The surface we are looking at belongs to a cold shock family protein from Pseudomonadota. Its strands display a patch of aromatic side chains, with basic residues around the edge and a short helix to one side. A nanobody covers this face.

The target sequence: MTLGQSASHDYESPLRAAERQGRMAMPNGTVKWFNTTKGYGFIAPEGGGKDVFVHISAVEQAGLTGLSDDQKVTFDLIEGRDGRQMAGNLKPE

The starting nanobody: QVQLQESGGGLVQAGESLRLSCAASGGTSSIIFMGWFRQAPGKEREFVASILVDIGVTYAMDFVKGRFTISRDNSKNTLYLQMNSLKPEDTAVYYCAALVLRPGSRGLEEPLYWGQGTQVTVSS

Backbone model:
Amino acid sequence: MTLGQSASHDYESPLRAAERQGRMAMPNGTVKWFNTTKGYGFIAPEGGGKDVFVHISAVEQAGLTGLSDDQKVTFDLIEGRDGRQMAGNLKPE
Amino acid sequence: QVQLQESGGGLVQAGESLRLSCAASGGTSSIIFMGWFRQAPGKEREFVASILVDIGVTYAMDFVKGRFTISRDNSKNTLYLQMNSLKPEDTAVYYCAALVLRPGSRGLEEPLYWGQGTQVTVSS
């Protein structure tokens, strides 16, 4: 596979579909921490509010191998059950 | 309080398959993600695969991608790991883990809940 070309990346994952449904919500945030050995982390949204859970699948979908403490990102909010929110469509700033 | 119990480990030959199970009980509606980790003797515990409970999105590390498949039966609150094409380097204690996000929590203070582990030994 050459860099930037993959037929398997044309597949729309359930995470990507959920991100599309949550479009127009592109908050900025700062990574509080991300632990690749646990597969998740948290983002502090700019402007305050609750920290936003980010799963390693969203990091992979962004073409990244991890996130660094204090890294600036933009992201969509994806709503789960019981009003829980998580990050998707992650982009470094 | 969430309790996790793994089962399905054992001794197999290289190239064979095993299916691990992890039954979750106690406060399971608050679980946001579940995963499998493993620890070989003398090594750090390492992440293998996880599933986002609410939307069913899965992830597996590259060293097992294509060989291991994580899944969950929501009606039984049971997490599975199907391990195919096993190699001796897959030998480890396999742990089930769950992350709970309670109302009002900041996430930074929530530890993973762990099961007791199940031994997988793959001989050549």

We number sequentially along each chain, without an antibody numbering scheme. Every structure and effect here comes from computation, and none has been confirmed by experiment.

At the start, the binder's F33, L52 and L99 lie against the patch formed by the target's Y40, F53 and H55. The CDR1 backbone and the binder's D54 engage target R84, while framework residues F37 and F47 meet target K38. Each variant edits the nanobody and is compared with the working design, the best up to that point.

## Variant 1: L52I

L52I, in CDR2, is predicted to be neutral. Leucine touches the target's F53 and H55, while isoleucine keeps H55 and exchanges F53 for M86. One hydrophobic contact replaces another, which may explain the even result. We keep leucine.

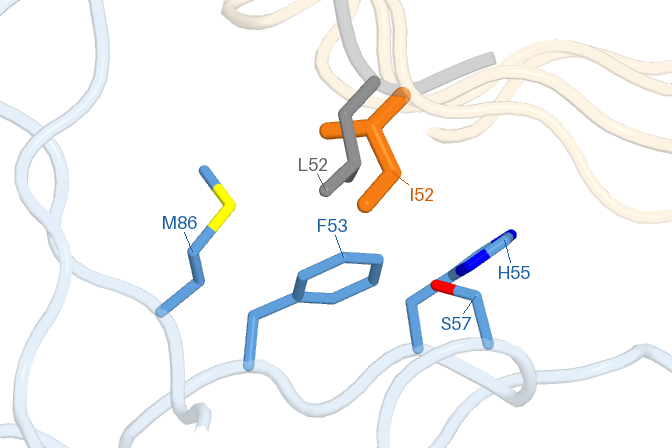
L52I with target F53, H55 and M86; the old side chain is gray, the new one orange and the target's residues blue. In every panel, a dashed line is a polar contact in that particular model; the text follows the consensus of the predictions, so the two can differ.

## Variant 2: L108A

With L108A, in CDR3, the modelled interaction gets stronger. Leucine rests against target K32. Alanine also reaches W33 and F42, and its backbone hydrogen-bonds to target D51. The smaller side chain probably lets the loop settle closer to the aromatic rings. This becomes the working design.

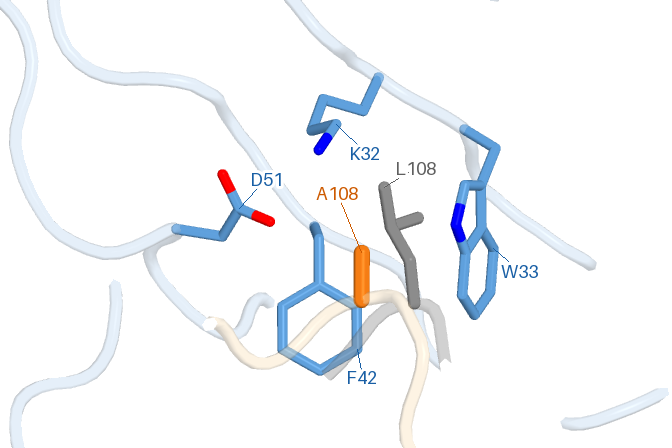
L108A with target K32, W33, F42 and D51.

## Variant 3: S30G, I55L, R106S, G107A

Together, S30G, I55L, R106S and G107A are predicted to weaken binding. Binder position 30 still skims target R84, and 55 still meets M86. In CDR3, serine removes a positive charge near target K32 and alanine contacts F42, but the binder's L99 loses that ring. We cannot single out a cause, and keep none of these edits.

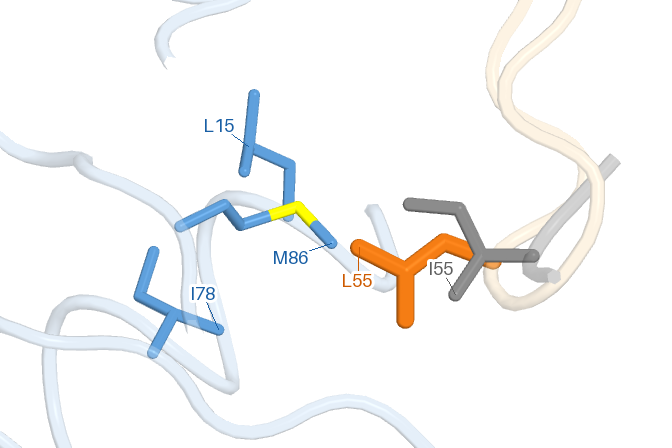
I55L with target L15, I78 and M86.

## Variant 4: D54W

D54W, in CDR2, gives a predicted loss. Aspartate forms a salt bridge with target R84 and a hydrogen bond to the R81 backbone. Tryptophan gives these up to lie along the target's I78, E79, G80 and M86. Bulk seems a poor substitute for a negative charge beside these arginines, so aspartate stays.

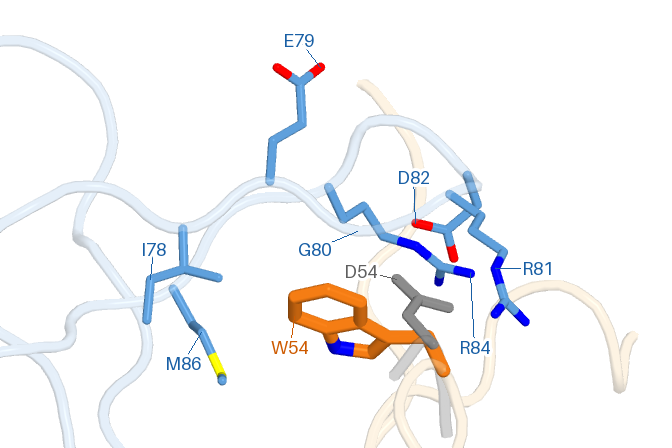
D54W with target I78 through D82, R84 and M86.

## Variant 5: L52I

L52I, now alongside A108, is predicted to be beneficial. Leucine here touches the target's F53, H55 and M86, and isoleucine only H55, although the backbone of binder I31 gains a hydrogen bond to target R81. These contacts hardly explain the gain, but an edit's effect can evidently depend on its background. We carry I52 forward.

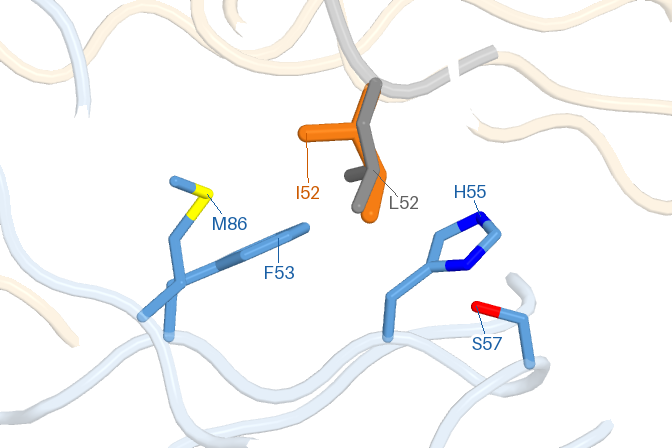
L52I with target F53, H55 and M86.

## Variant 6: R106S

R106S, in CDR3, leaves the modelled interface about as good as before. Arginine now has no lasting partner, and serine only grazes target F42 and D51, while the binder's A108 loses its backbone bond to D51. This side chain appears to contribute little, and we leave it unchanged.

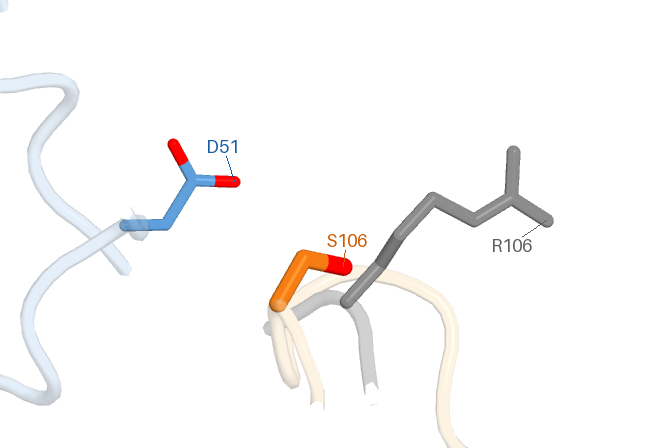
R106S with target D51.

## Variant 7: S29G, I32Y, V53I, L99P

With S29G, I32Y, V53I and L99P, the modelled interface deteriorates sharply. The binder shifts. In CDR1, glycine retains the backbone bond to target R84, and tyrosine keeps F53 but trades M86 for R84. In CDR2, position 53 stays peripheral. In CDR3, leucine spans target Y40, F42 and F53, whereas proline reaches only Y40. Uncovering those rings is a plausible cause, though not an isolated one. We discard the set.

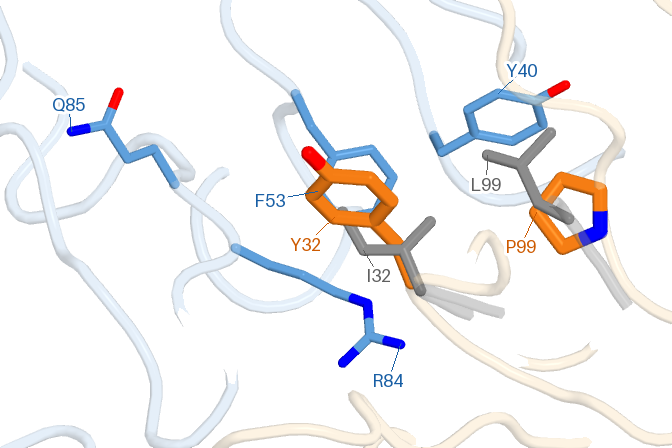
I32Y and L99P with target Y40, F53 and R84, the old binder laid onto the new pose.

## Variant 8: G107Y

The predicted effect of G107Y, in CDR3, is neutral. Glycine only brushes target F42 and D51, while tyrosine lies against both and K50. The neighbouring binder A108 loses target K32, perhaps offsetting the added contact. Glycine stays.

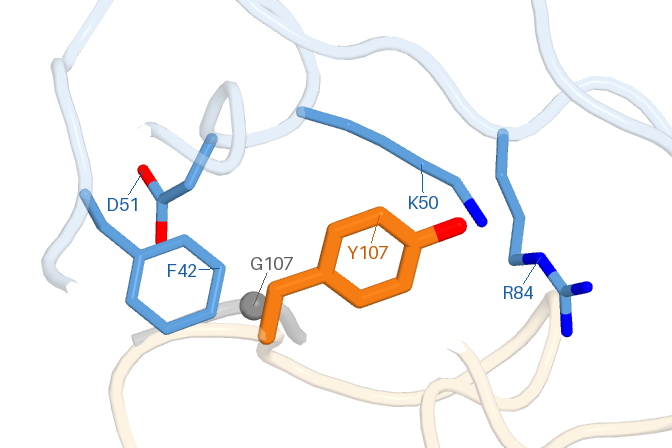
G107Y with target F42, K50 and D51.

## Variant 9: I52T

I52T makes no real predicted difference. Threonine keeps target H55 and adds M86, while the binder's D54 trades a salt bridge with target R81 for a backbone contact at D82, a like charge. Threonine branches as isoleucine does, so shape may matter more here than hydrophobicity. We retain isoleucine.

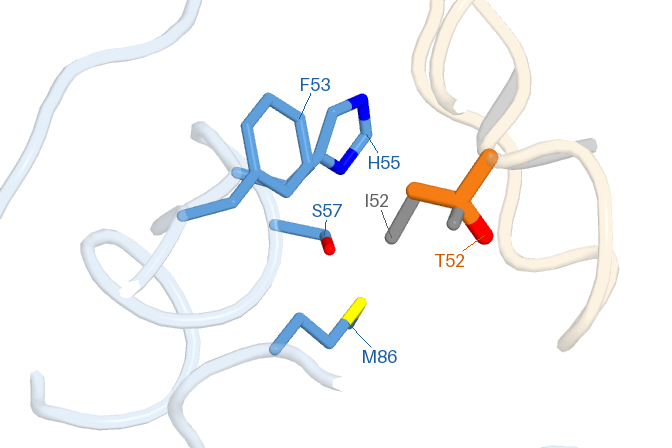
I52T with target F53, H55 and M86.

## Variant 10: S29N

After S29N, in CDR1, the modelled interaction is about as strong. Both residues hydrogen-bond to target R84 through their backbone, which probably explains why the side chain matters little. We keep serine.

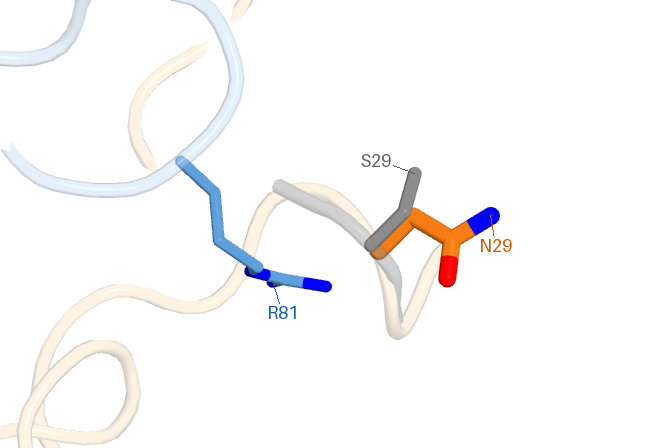
S29N with target R81.

## Variant 11: S29K, S30D, I55T, R106S

Combining S29K, S30D, I55T and R106S brings a predicted gain. Lysine preserves the backbone bond to target R84, threonine still meets M86, and serine grazes D51. Aspartate, like the serine before it, only skims R84, though its charge may suit that basic edge. The binder's I32 gains contact with R84, while backbone bonds to target R81 and D51 disappear. No single edit can take the credit, and all four enter the working design.

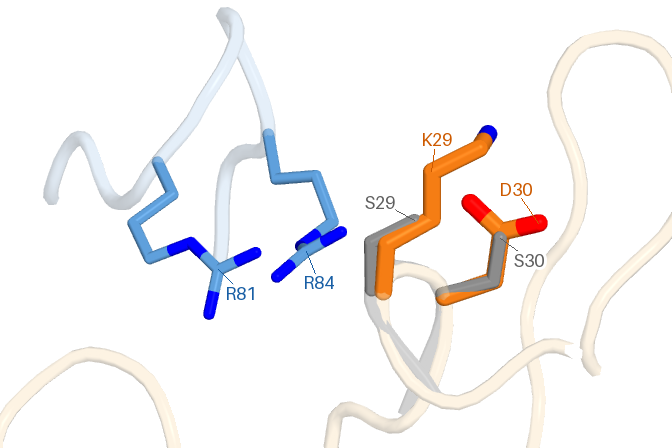
S29K and S30D with target R81 and R84.

## Variant 12: S50Y, I52L, Y59P, G104S

S50Y, I52L, Y59P and G104S are predicted to be strongly deleterious. The model cannot place this binder reliably, so we know only the old contacts. In CDR2, S50 hydrogen-bonds to target H55, I52 meets H55 and M86, and Y59 covers I56 and E60; G104 in CDR3 skims target K50. Tyrosine might crowd H55 and proline might distort the strand, but the cause is unresolved. We drop all four.

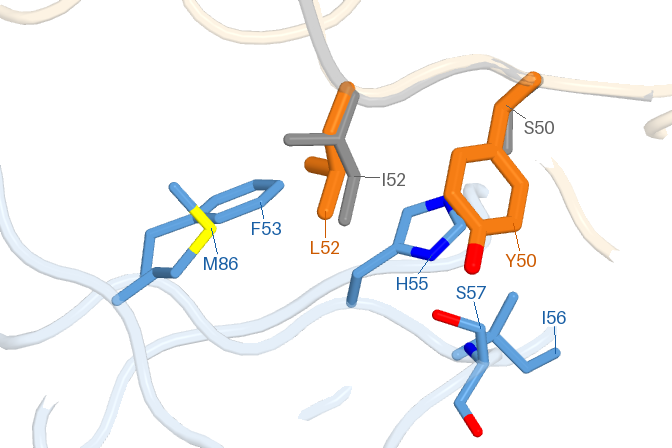
I52L and S50Y with target F53, H55 and M86, the variant laid onto the earlier design's pose.

## Variant 13: G107N

With G107N the modelled interaction gets weaker. Glycine brushes target F42, and asparagine brushes D51 instead. Since tyrosine was tolerated earlier, size alone is an unlikely explanation, and these faint contacts offer no other. Glycine remains.

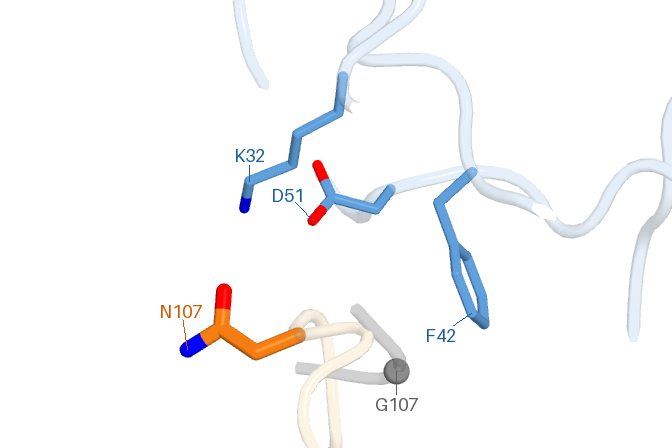
G107N with target K32, F42 and D51.

## Variant 14: D54W, T58W, Y59G, E110R

D54W, T58W, Y59G and E110R produce a large predicted loss. No dependable binding arrangement emerges. The edits remove the aspartate paired with target R84 and the tyrosine covering I56 and E60; the binder's T58 and E110 only grazed target S57 and Y40. D54W was unfavorable alone and probably contributes. None is kept.

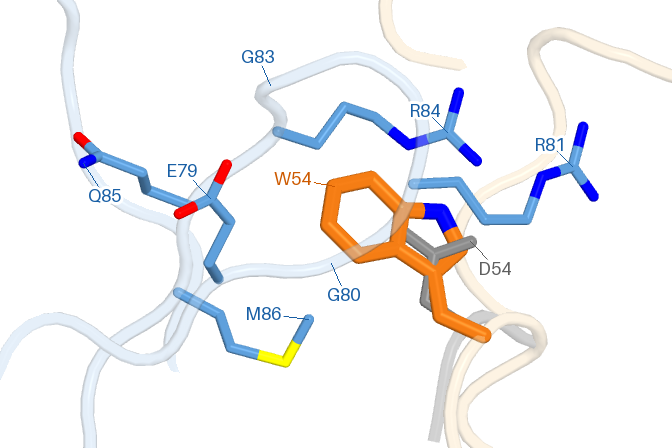
D54W with target G80, R81 and R84, the variant laid onto the earlier design's pose.

## Variant 15: I32F, D54Q, G104E, A108N

I32F, D54Q, G104E and A108N are predicted to weaken binding greatly. Phenylalanine adds target M86 to F53 and R84, and the backbone at 104 now bonds to target K50. Asparagine hydrogen-bonds to target W33 and D51 but loses alanine's contact with K32. Glutamine bonds to target R81 and D82 but cannot form the R84 salt bridge, and binder K29 also releases R84. Losing that grip may outweigh the new bonds. We reject the combination.

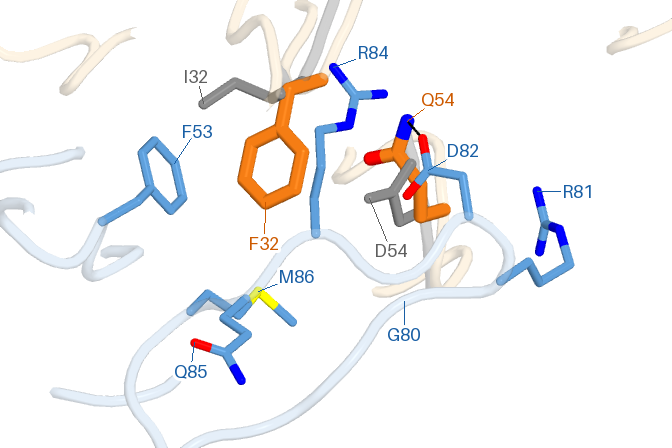
D54Q and I32F with target F53, R81, D82, R84 and M86.

## Variant 16: L112F

L112F, in CDR3, makes the modelled interaction much weaker. Both side chains touch target K38 and Y40, so the differences lie elsewhere. The binder's D30 takes over the R84 salt bridge from D54, T55 loses target M86, and L99 loses F42. The larger ring may nudge the whole binder out of place. Leucine stays.

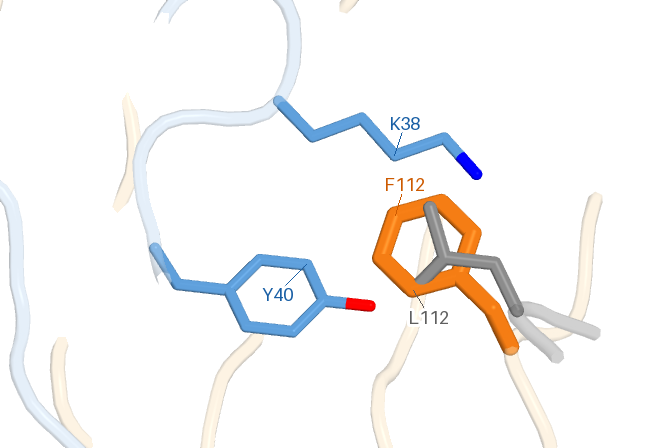
L112F with target K38 and Y40.

## Variant 17: F33M, D54R, G104Q, S106Y

Under F33M, D54R, G104Q and S106Y, the modelled interface deteriorates severely. The binder's placement is too uncertain to read new contacts. F33, in CDR1, had spanned target Y40, F53 and H55, while G104 and S106 only skimmed K50 and D51. Losing that ring could hurt, as could putting arginine beside the target's R81 and R84. We keep none of them.

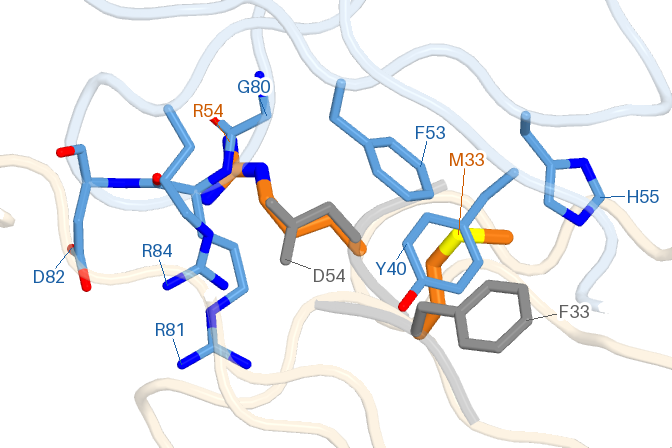
F33M and D54R with target Y40, F53, H55, R81 and R84, the variant laid onto the earlier design's pose.

## Variant 18: G104S

G104S alone gives a large predicted loss. Both residues merely brush target K50; the binder's P103 gains a backbone bond to K50, and T55 loses target M86. That explains little. Perhaps the loop needs a backbone conformation that glycine adopts most easily, which would also fit the losses in variants 12, 15 and 17. We keep glycine.

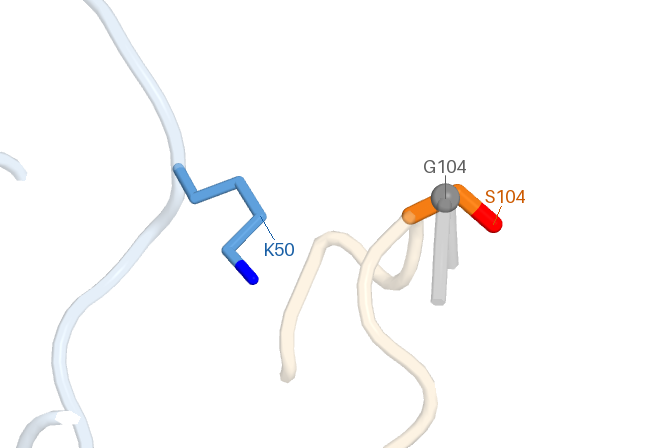
G104S with target K50.

## What this target wants

The best design overall is variant 11, carrying S29K, S30D, L52I, I55T, R106S and L108A. Its predicted binding is far stronger than at the start, and its interface is modelled with confidence.

The final nanobody: QVQLQESGGGLVQAGESLRLSCAASGGTKDIIFMGWFRQAPGKEREFVASIIVDTGVTYAMDFVKGRFTISRDNSKNTLYLQMNSLKPEDTAVYYCAALVLRPGSSGAEEPLYWGQGTQVTVSS

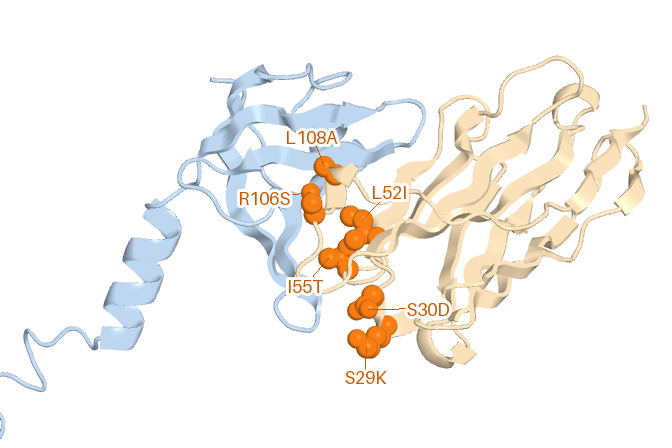
The final complex, with the target pale blue, the binder pale orange and the side chains that differ from the start as orange spheres.

The predictions favor hydrophobic cover for the target's aromatic patch, supplied by the binder's I32, F33 and L99, with small alanine at 108 near target W33 and F42. They favor aspartate at binder position 54, facing target R81 and R84, and leucine over phenylalanine at 112, beside target K38 and Y40. Binder position 52 suits a compact branched residue next to target H55, depending on the background.

The binder's S50 bonds to target H55, and Y59 and K65 hold the helix at E60, though none was tested alone. Binder positions 29 and 106 appear tolerant. What the predictions advise against is removing the charge at 54, enlarging 112, putting asparagine at 107, or replacing the glycine at 104, however little it seems to touch.